# Mutating a helical minibinder against a pyridoxamine 5'-phosphate oxidase domain

The site poses a problem of mixed chemistry: aromatic and aliphatic side chains on strands and loops lie among charged groups and exposed backbone. A binder must cover the nonpolar surface without burying polar atoms unpaired. The target is a pyridoxamine 5'-phosphate oxidase N-terminal domain-containing protein from a Chloroflexota bacterium, and the 75-residue binder meets it with two helices. All structures and binding effects described here are computed, not measured.

Target sequence: MTRRTIDELGDLLERPYCAVLATHWPDGSVLLSPVWHEWRDGGFNVGVPSGDVKARHLARDPRATIVVFDHSWPGRGFEVRGIARISEFDRTGVSRRLSIRYLGSKNGNAYADRVGPGLVVRLEPGTTRAWDFVDEPTPDADVAVFPSGNRQAPRHG

Starting binder: GDDDDDDDDDDALKLQIAETKFFIRALQGLVRELQRIRDRRANKGKSIEGIAEFIAIVERVIELLLDDLDRLKKI

Predicted starting complex, target first:
Amino acid sequence: MTRRTIDELGDLLERPYCAVLATHWPDGSVLLSPVWHEWRDGGFNVGVPSGDVKARHLARDPRATIVVFDHSWPGRGFEVRGIARISEFDRTGVSRRLSIRYLGSKNGNAYADRVGPGLVVRLEPGTTRAWDFVDEPTPDADVAVFPSGNRQAPRHG
Amino acid sequence: GDDDDDDDDDDALKLQIAETKFFIRALQGLVRELQRIRDRRANKGKSIEGIAEFIAIVERVIELLLDDLDRLKKI
């Protein structure tokens, strides 16, 4: 595993990979949630439904961690830790933008129309880590497990 | 029907559970593919330390997600 900076892995920020958000139960243990995300203006935006468990966690304890990693070999990734802020309303259209990013224009707009704007979790980076395993020869570049465009809808029905 | 706050909370919890199940299945598939790559590398006499470390990380995440799934189902 090779240490990297987040800037060296910036192409991971540009693709709609599923991210993992870590939030805290009242007893201090961690809940991991797969989330839709975007990197914008030097931070993460995550759309969550109103009343969502992870939103309730962050309202009590705003410490959050986001991890994004490549769904193929050589397993590149990054971690961002920080203090999350929750917007009561999505006034900038983040929820719709994320729905379109992950589901495409037609399905994303239909989804956003059905569920409404929800809440936006904003995470500015406090501490960052990045890694990759690229220093080993890659056997075949086509050993990808997930194509880009990972979706909420089941693909393995 | 029209939804209200109670229906929205129940739907959000159901979505969280479904997303967690989907992610677990996806990560299990990733582990299987990485194991195939590891075996091919070992047969060629190549280093497997990096890929073994990555597999262990993904397996640990799967364990945590399974625990989360159990807790979410009890809400």

Each round makes one binder mutation in the reference, the best design up to that point.

## Round 1: F54Y

Variant F54Y shows a large predicted gain in affinity. On helix 2, F54 packs against target F69, W73, G75 and F133. Y54 keeps the G75 and F133 contacts and hydrogen-bonds to the backbone of target D70. The added hydroxyl probably satisfies a polar loop atom while the ring still covers nonpolar surface. F54Y is carried forward as the reference.

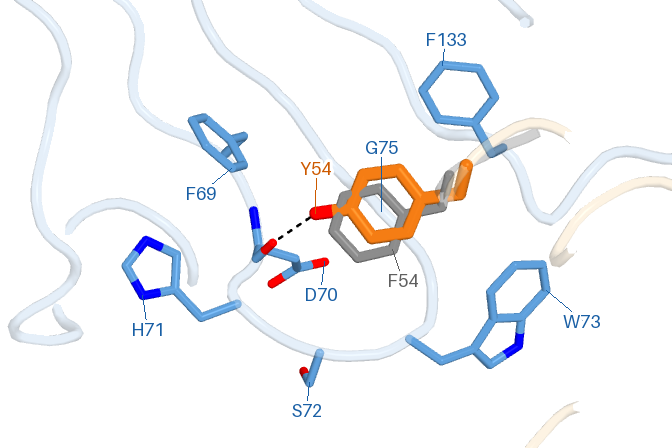
F54Y near target F69, D70, W73, G75 and F133, with the old side chain gray, the new one orange and target residues blue. Each close-up shows one of several predicted models, with close polar atoms joined by dashes; some don't hold up in repeat predictions, and the text doesn't count them.

## Round 2: L30F

L30F is predicted to render the binder much less potent than the reference. L30, on helix 1, rests on target H71. Phenylalanine reaches target S72 as well, but the pose shifts, suggesting that the ring fits only by displacing the binder.

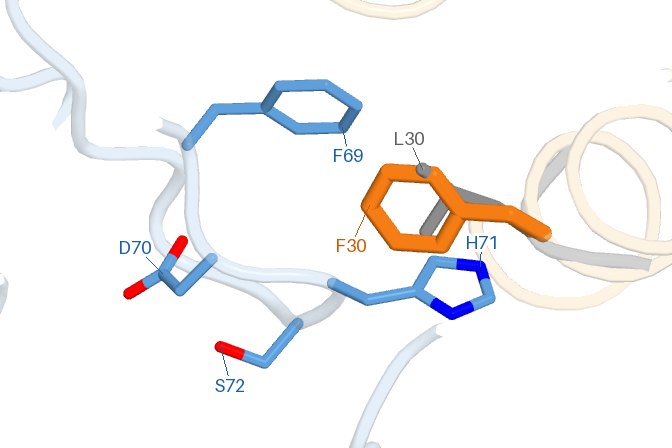
L30F beside target H71 and S72.

## Round 3: F23I

F23I is expected to lower affinity sharply. F23, on helix 1, covers a nonpolar patch formed by target C18, V20, P34 and F69. With isoleucine, no reliable binding geometry emerges. A shorter, branched side chain probably cannot span this patch.

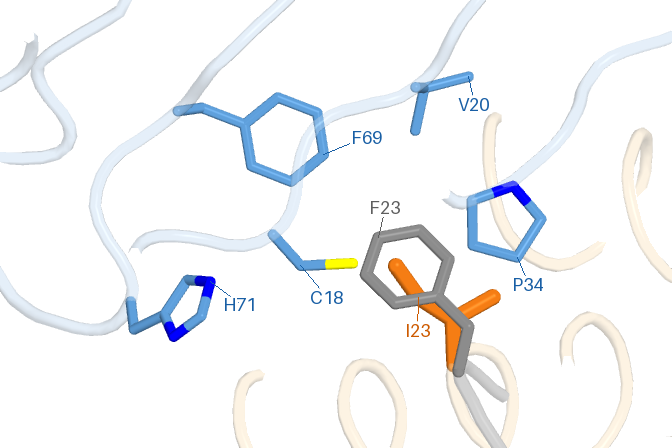
F23I with target C18, V20, P34 and F69.

## Round 4: D68E

Predicted affinity for the D68E variant falls steeply. D68, on helix 2, lies against target L31 and hydrogen-bonds to the backbone of target L32. Glutamate keeps the charge, yet the binder's placement becomes uncertain. Its extra methylene may carry the carboxylate past the backbone partner.

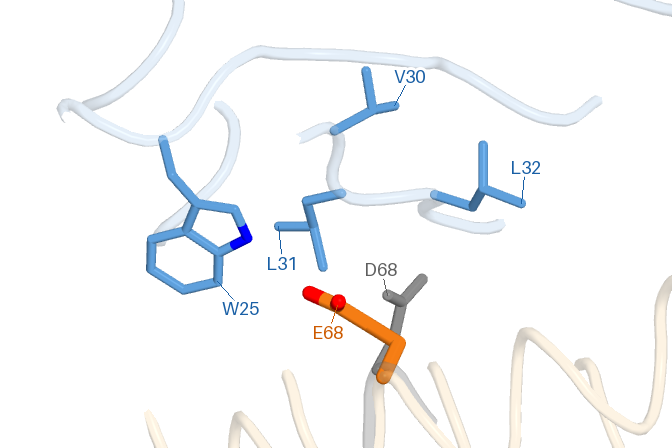
D68E near target L31 and L32.

## Round 5: F23W

In the model, F23W greatly weakens binding. Tryptophan retains target C18 and P34 but loses V20 and F69, and a new salt bridge between binder R41 and target D135 does not compensate. Together with F23I, this suggests that the patch selects for the shape of phenylalanine.

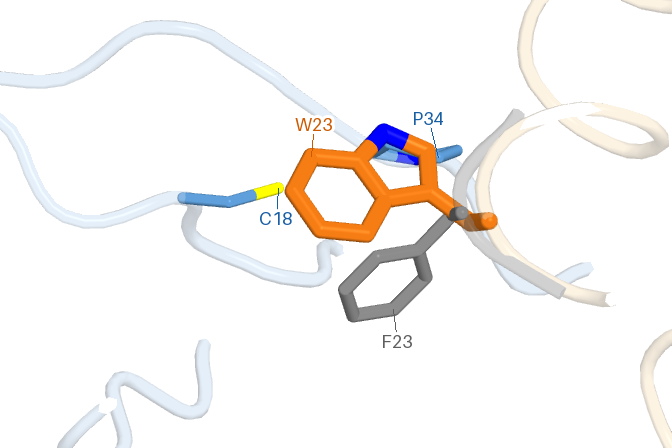
F23W with target C18 and P34.

## Round 6: L72N

Variant L72N shows a large predicted loss in affinity. L72, near the end of helix 2, contacts target W25 and L31, whereas the asparagine variant has no dependable pose. A small polar amide is probably a poor cover for these hydrophobic side chains.

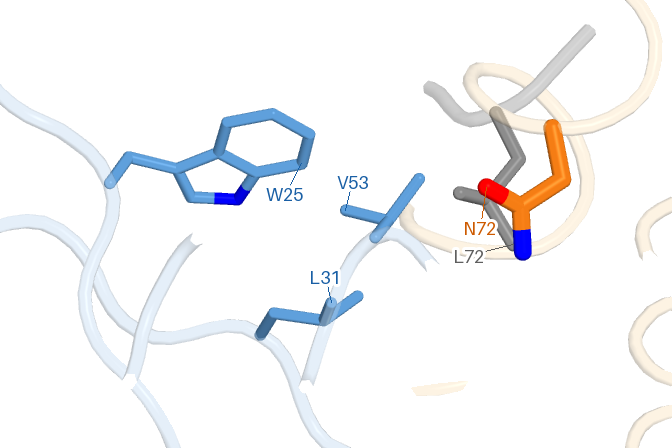
L72N near target W25, L31 and V53.

## Round 7: R41E

R41E is predicted to leave the binder far less potent. R41, on helix 1, only grazes target E136, yet reversing its charge leaves the complex poorly defined. So slight a contact explains little, although repulsion from target D135 and E136 is plausible.

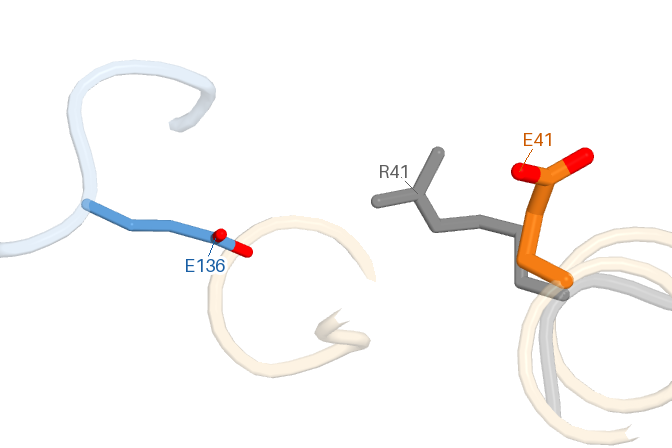
R41E near target E136.

## Round 8: D68T

D68T is expected to reduce affinity substantially. Threonine preserves both the packing on target L31 and the hydrogen bond to the target L32 backbone, and binder R41 gains a salt bridge to target D135. These contacts do not explain the loss. The pose shifts, however, so threonine may keep the bond only by repositioning the binder.

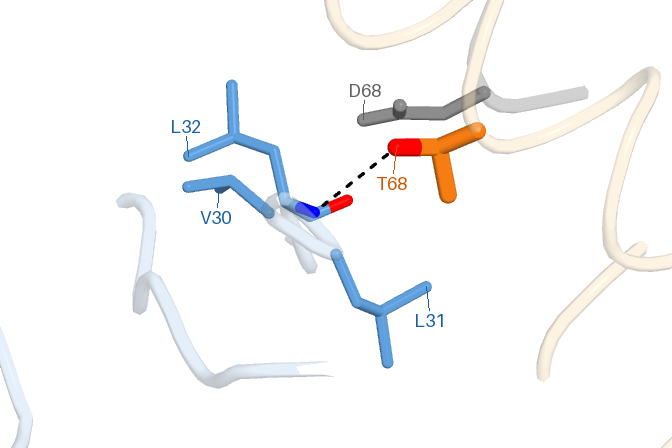
D68T with target V30, L31 and L32.

## Round 9: L27M

Predicted affinity for the L27M variant stays about the same. At this helix 1 position, methionine contacts target F69 just as leucine does. Elsewhere, binder E19 gains contact with target P34, binder R41 with target W73, and binder E49 forms a backbone hydrogen bond with target D135, while binder L72 loses target L31. Either flexible nonpolar side chain appears adequate, and the reference keeps L27.

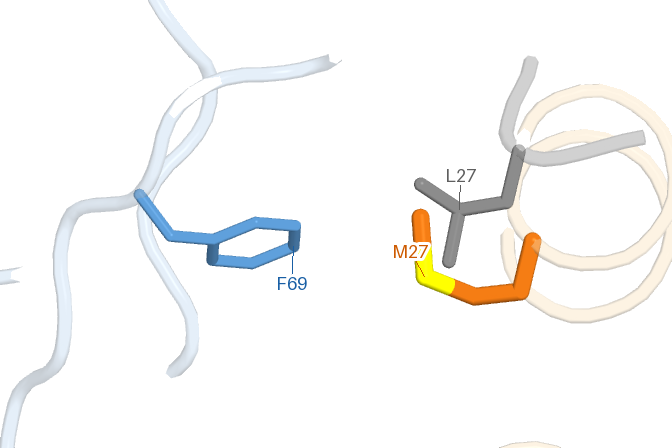
L27M beside target F69.

## Round 10: I51L

The model finds binding essentially unchanged by I51L. Both isomers pack from helix 2 onto target W73, although the pose shifts with leucine. Similar volume and hydrophobicity probably account for the tolerance. The reference keeps I51.

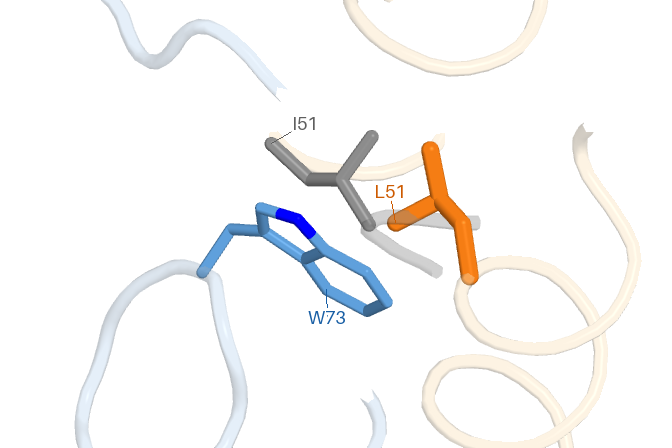
I51L beside target W73.

## Round 11: Y54L

Variant Y54L shows a large predicted drop in affinity and cannot be placed with confidence. Leucine lacks both the hydroxyl that can bond to the target D70 backbone and the ring that lies on target G75 and F133. The series at this position suggests that both features contribute.

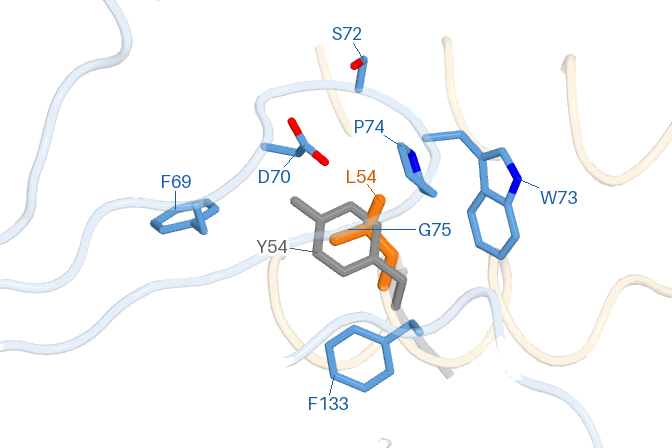
Y54L near target D70, W73, G75 and F133.

## Round 12: E19Y

E19Y is predicted to make the binder much less potent. In the reference, E19 on helix 1 forms a salt bridge with target K54. Tyrosine gives this up and only brushes target P34, W36 and Y111, apparently too little packing to replace a charge pair.

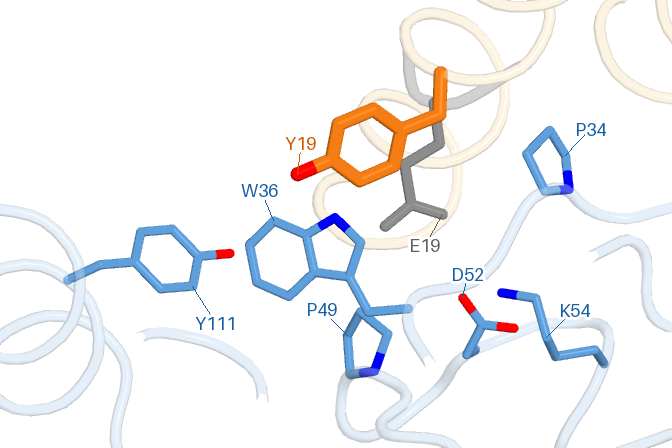
E19Y among target P34, W36, K54 and Y111.

## Round 13: R71K

R71K is expected to lower affinity markedly. From helix 2, R71 packs on target W25, forms a salt bridge with target D27 and hydrogen-bonds to target S29. Lysine retains only the S29 bond. The flat guanidinium group probably serves these partners together in a way that a single amine cannot.

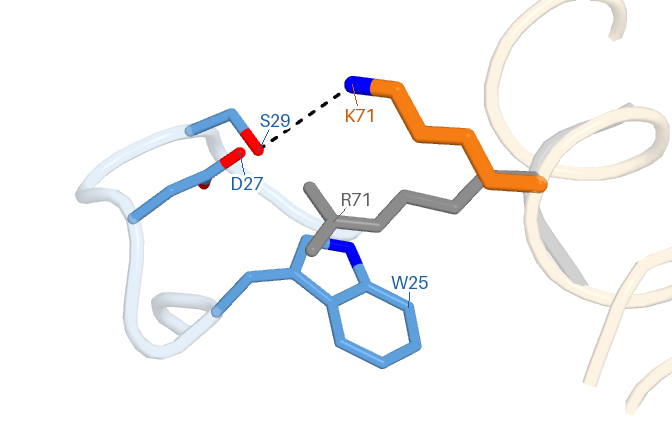
R71K with target W25, D27 and S29.

## Round 14: I51F

Predicted affinity for the I51F variant drops sharply. The isoleucine contact with target W73 gives way to an uncertain pose. Since leucine is tolerated here, the likely obstacle is the bulk or rigidity of the ring.

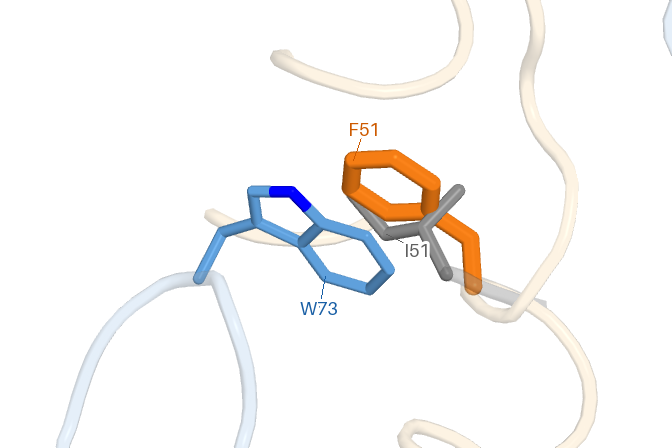
I51F near target W73.

## Round 15: I51W

In the model, I51W severely weakens binding. Like phenylalanine, tryptophan yields no trustworthy arrangement of the complex. This supports the inference that the space beside target W73 suits a medium aliphatic side chain.

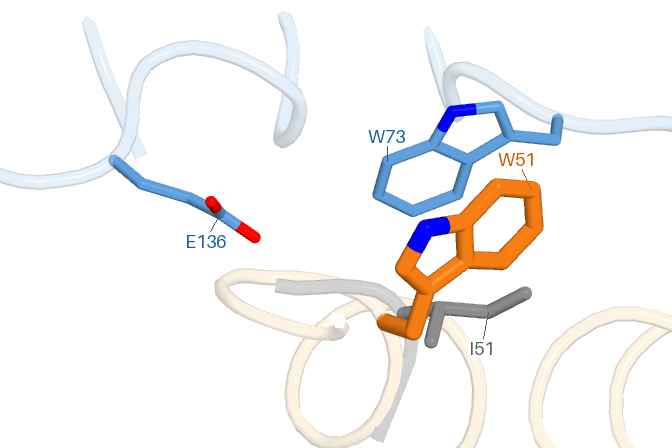
I51W near target W73 and E136.

## Round 16: D68V

Variant D68V shows a large predicted loss in affinity, with no well-defined pose. Valine resembles threonine in shape, but its side chain cannot hydrogen-bond to the target L32 backbone. All three replacements suggest that aspartate's short reach and carboxylate matter together.

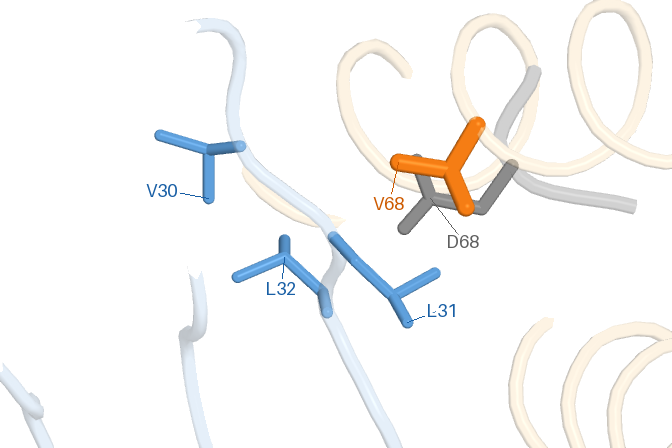
D68V near target V30, L31 and L32.

## Round 17: E53Y

E53Y is predicted to render the binder far less potent. On helix 2, tyrosine contacts target F133 as glutamate does, but the pose shifts. Binder I57 loses target F133 and binder L72 loses target L31, so the ring appears to disturb packing both nearby and farther along the helix.

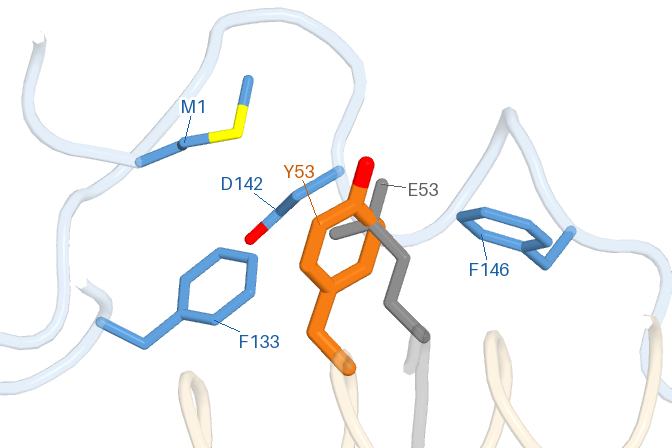
E53Y near target M1, F133, D142 and F146.

## Round 18: I57F

I57F is expected to raise affinity. I57, on helix 2, touches only target F133, whereas phenylalanine contacts target F69, W131 and F133. The pose shifts, adding a salt bridge from binder R41 to target D135 and a hydrogen bond from binder Y54 to the target S72 backbone. Filling the aromatic cluster is the likelier source of the gain, since the same salt bridge also appears in variants with weaker predicted binding. I57F is carried forward.

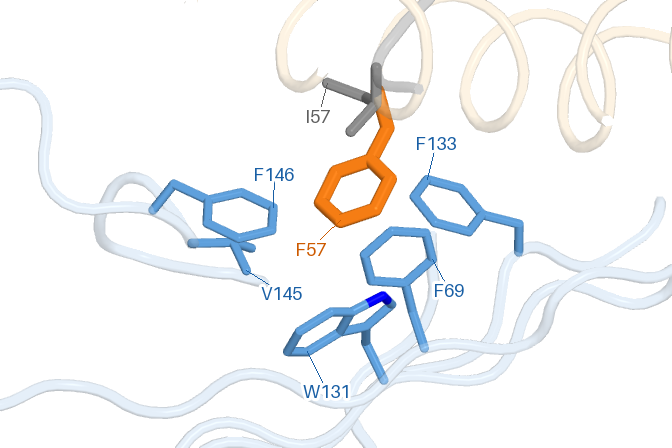
I57F with target F69, W131 and F133.

## The final design

The best design combines F54Y and I57F. Its predicted affinity is far above that of the starting binder, and its interface is modelled with confidence.

Final binder: GDDDDDDDDDDALKLQIAETKFFIRALQGLVRELQRIRDRRANKGKSIEGIAEYIAFVERVIELLLDDLDRLKKI

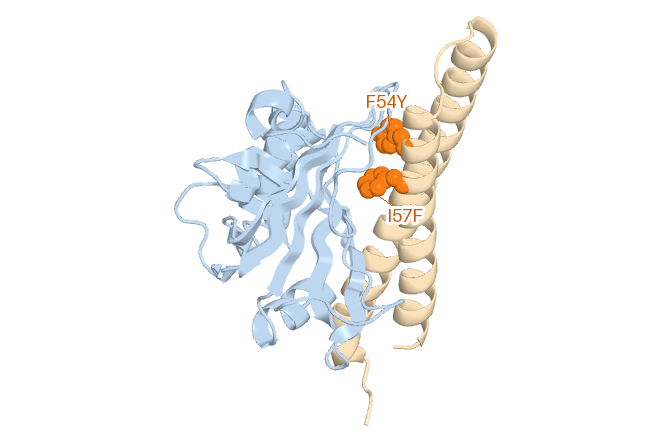
The final complex, with the target pale blue, the binder pale orange and the side chains that differ from the start as orange spheres.

## What the target wants from a binder

The predictions favor three aromatic anchors on the binder. F23 covers target C18, V20 and P34, and F57 meets target F69, W131 and F133. Y54 packs on target W73, G75 and F133 while bonding to the backbone of target D70 and S72.

Other nonpolar contacts favor aliphatic residues: leucine or methionine at binder position 27, isoleucine or leucine at 51, and leucine at 30 and 72. Binder L64 and L65 on target L32, and binder Q16, which bonds to target S33 and K54, also contribute contacts but remain untested.

Among charged positions, the predictions favor binder D68 against the target L32 backbone, R71 against target W25, D27 and S29, R41 near target D135, and E19 near target K54. They disfavor aromatic rings at binder positions 19, 30, 51 and 53, an acid at 41, a polar amide at 72, and changes of size at 23. Even the charge-preserving mutations D68E and R71K are best avoided, as these sites appear to depend on exact side-chain geometry.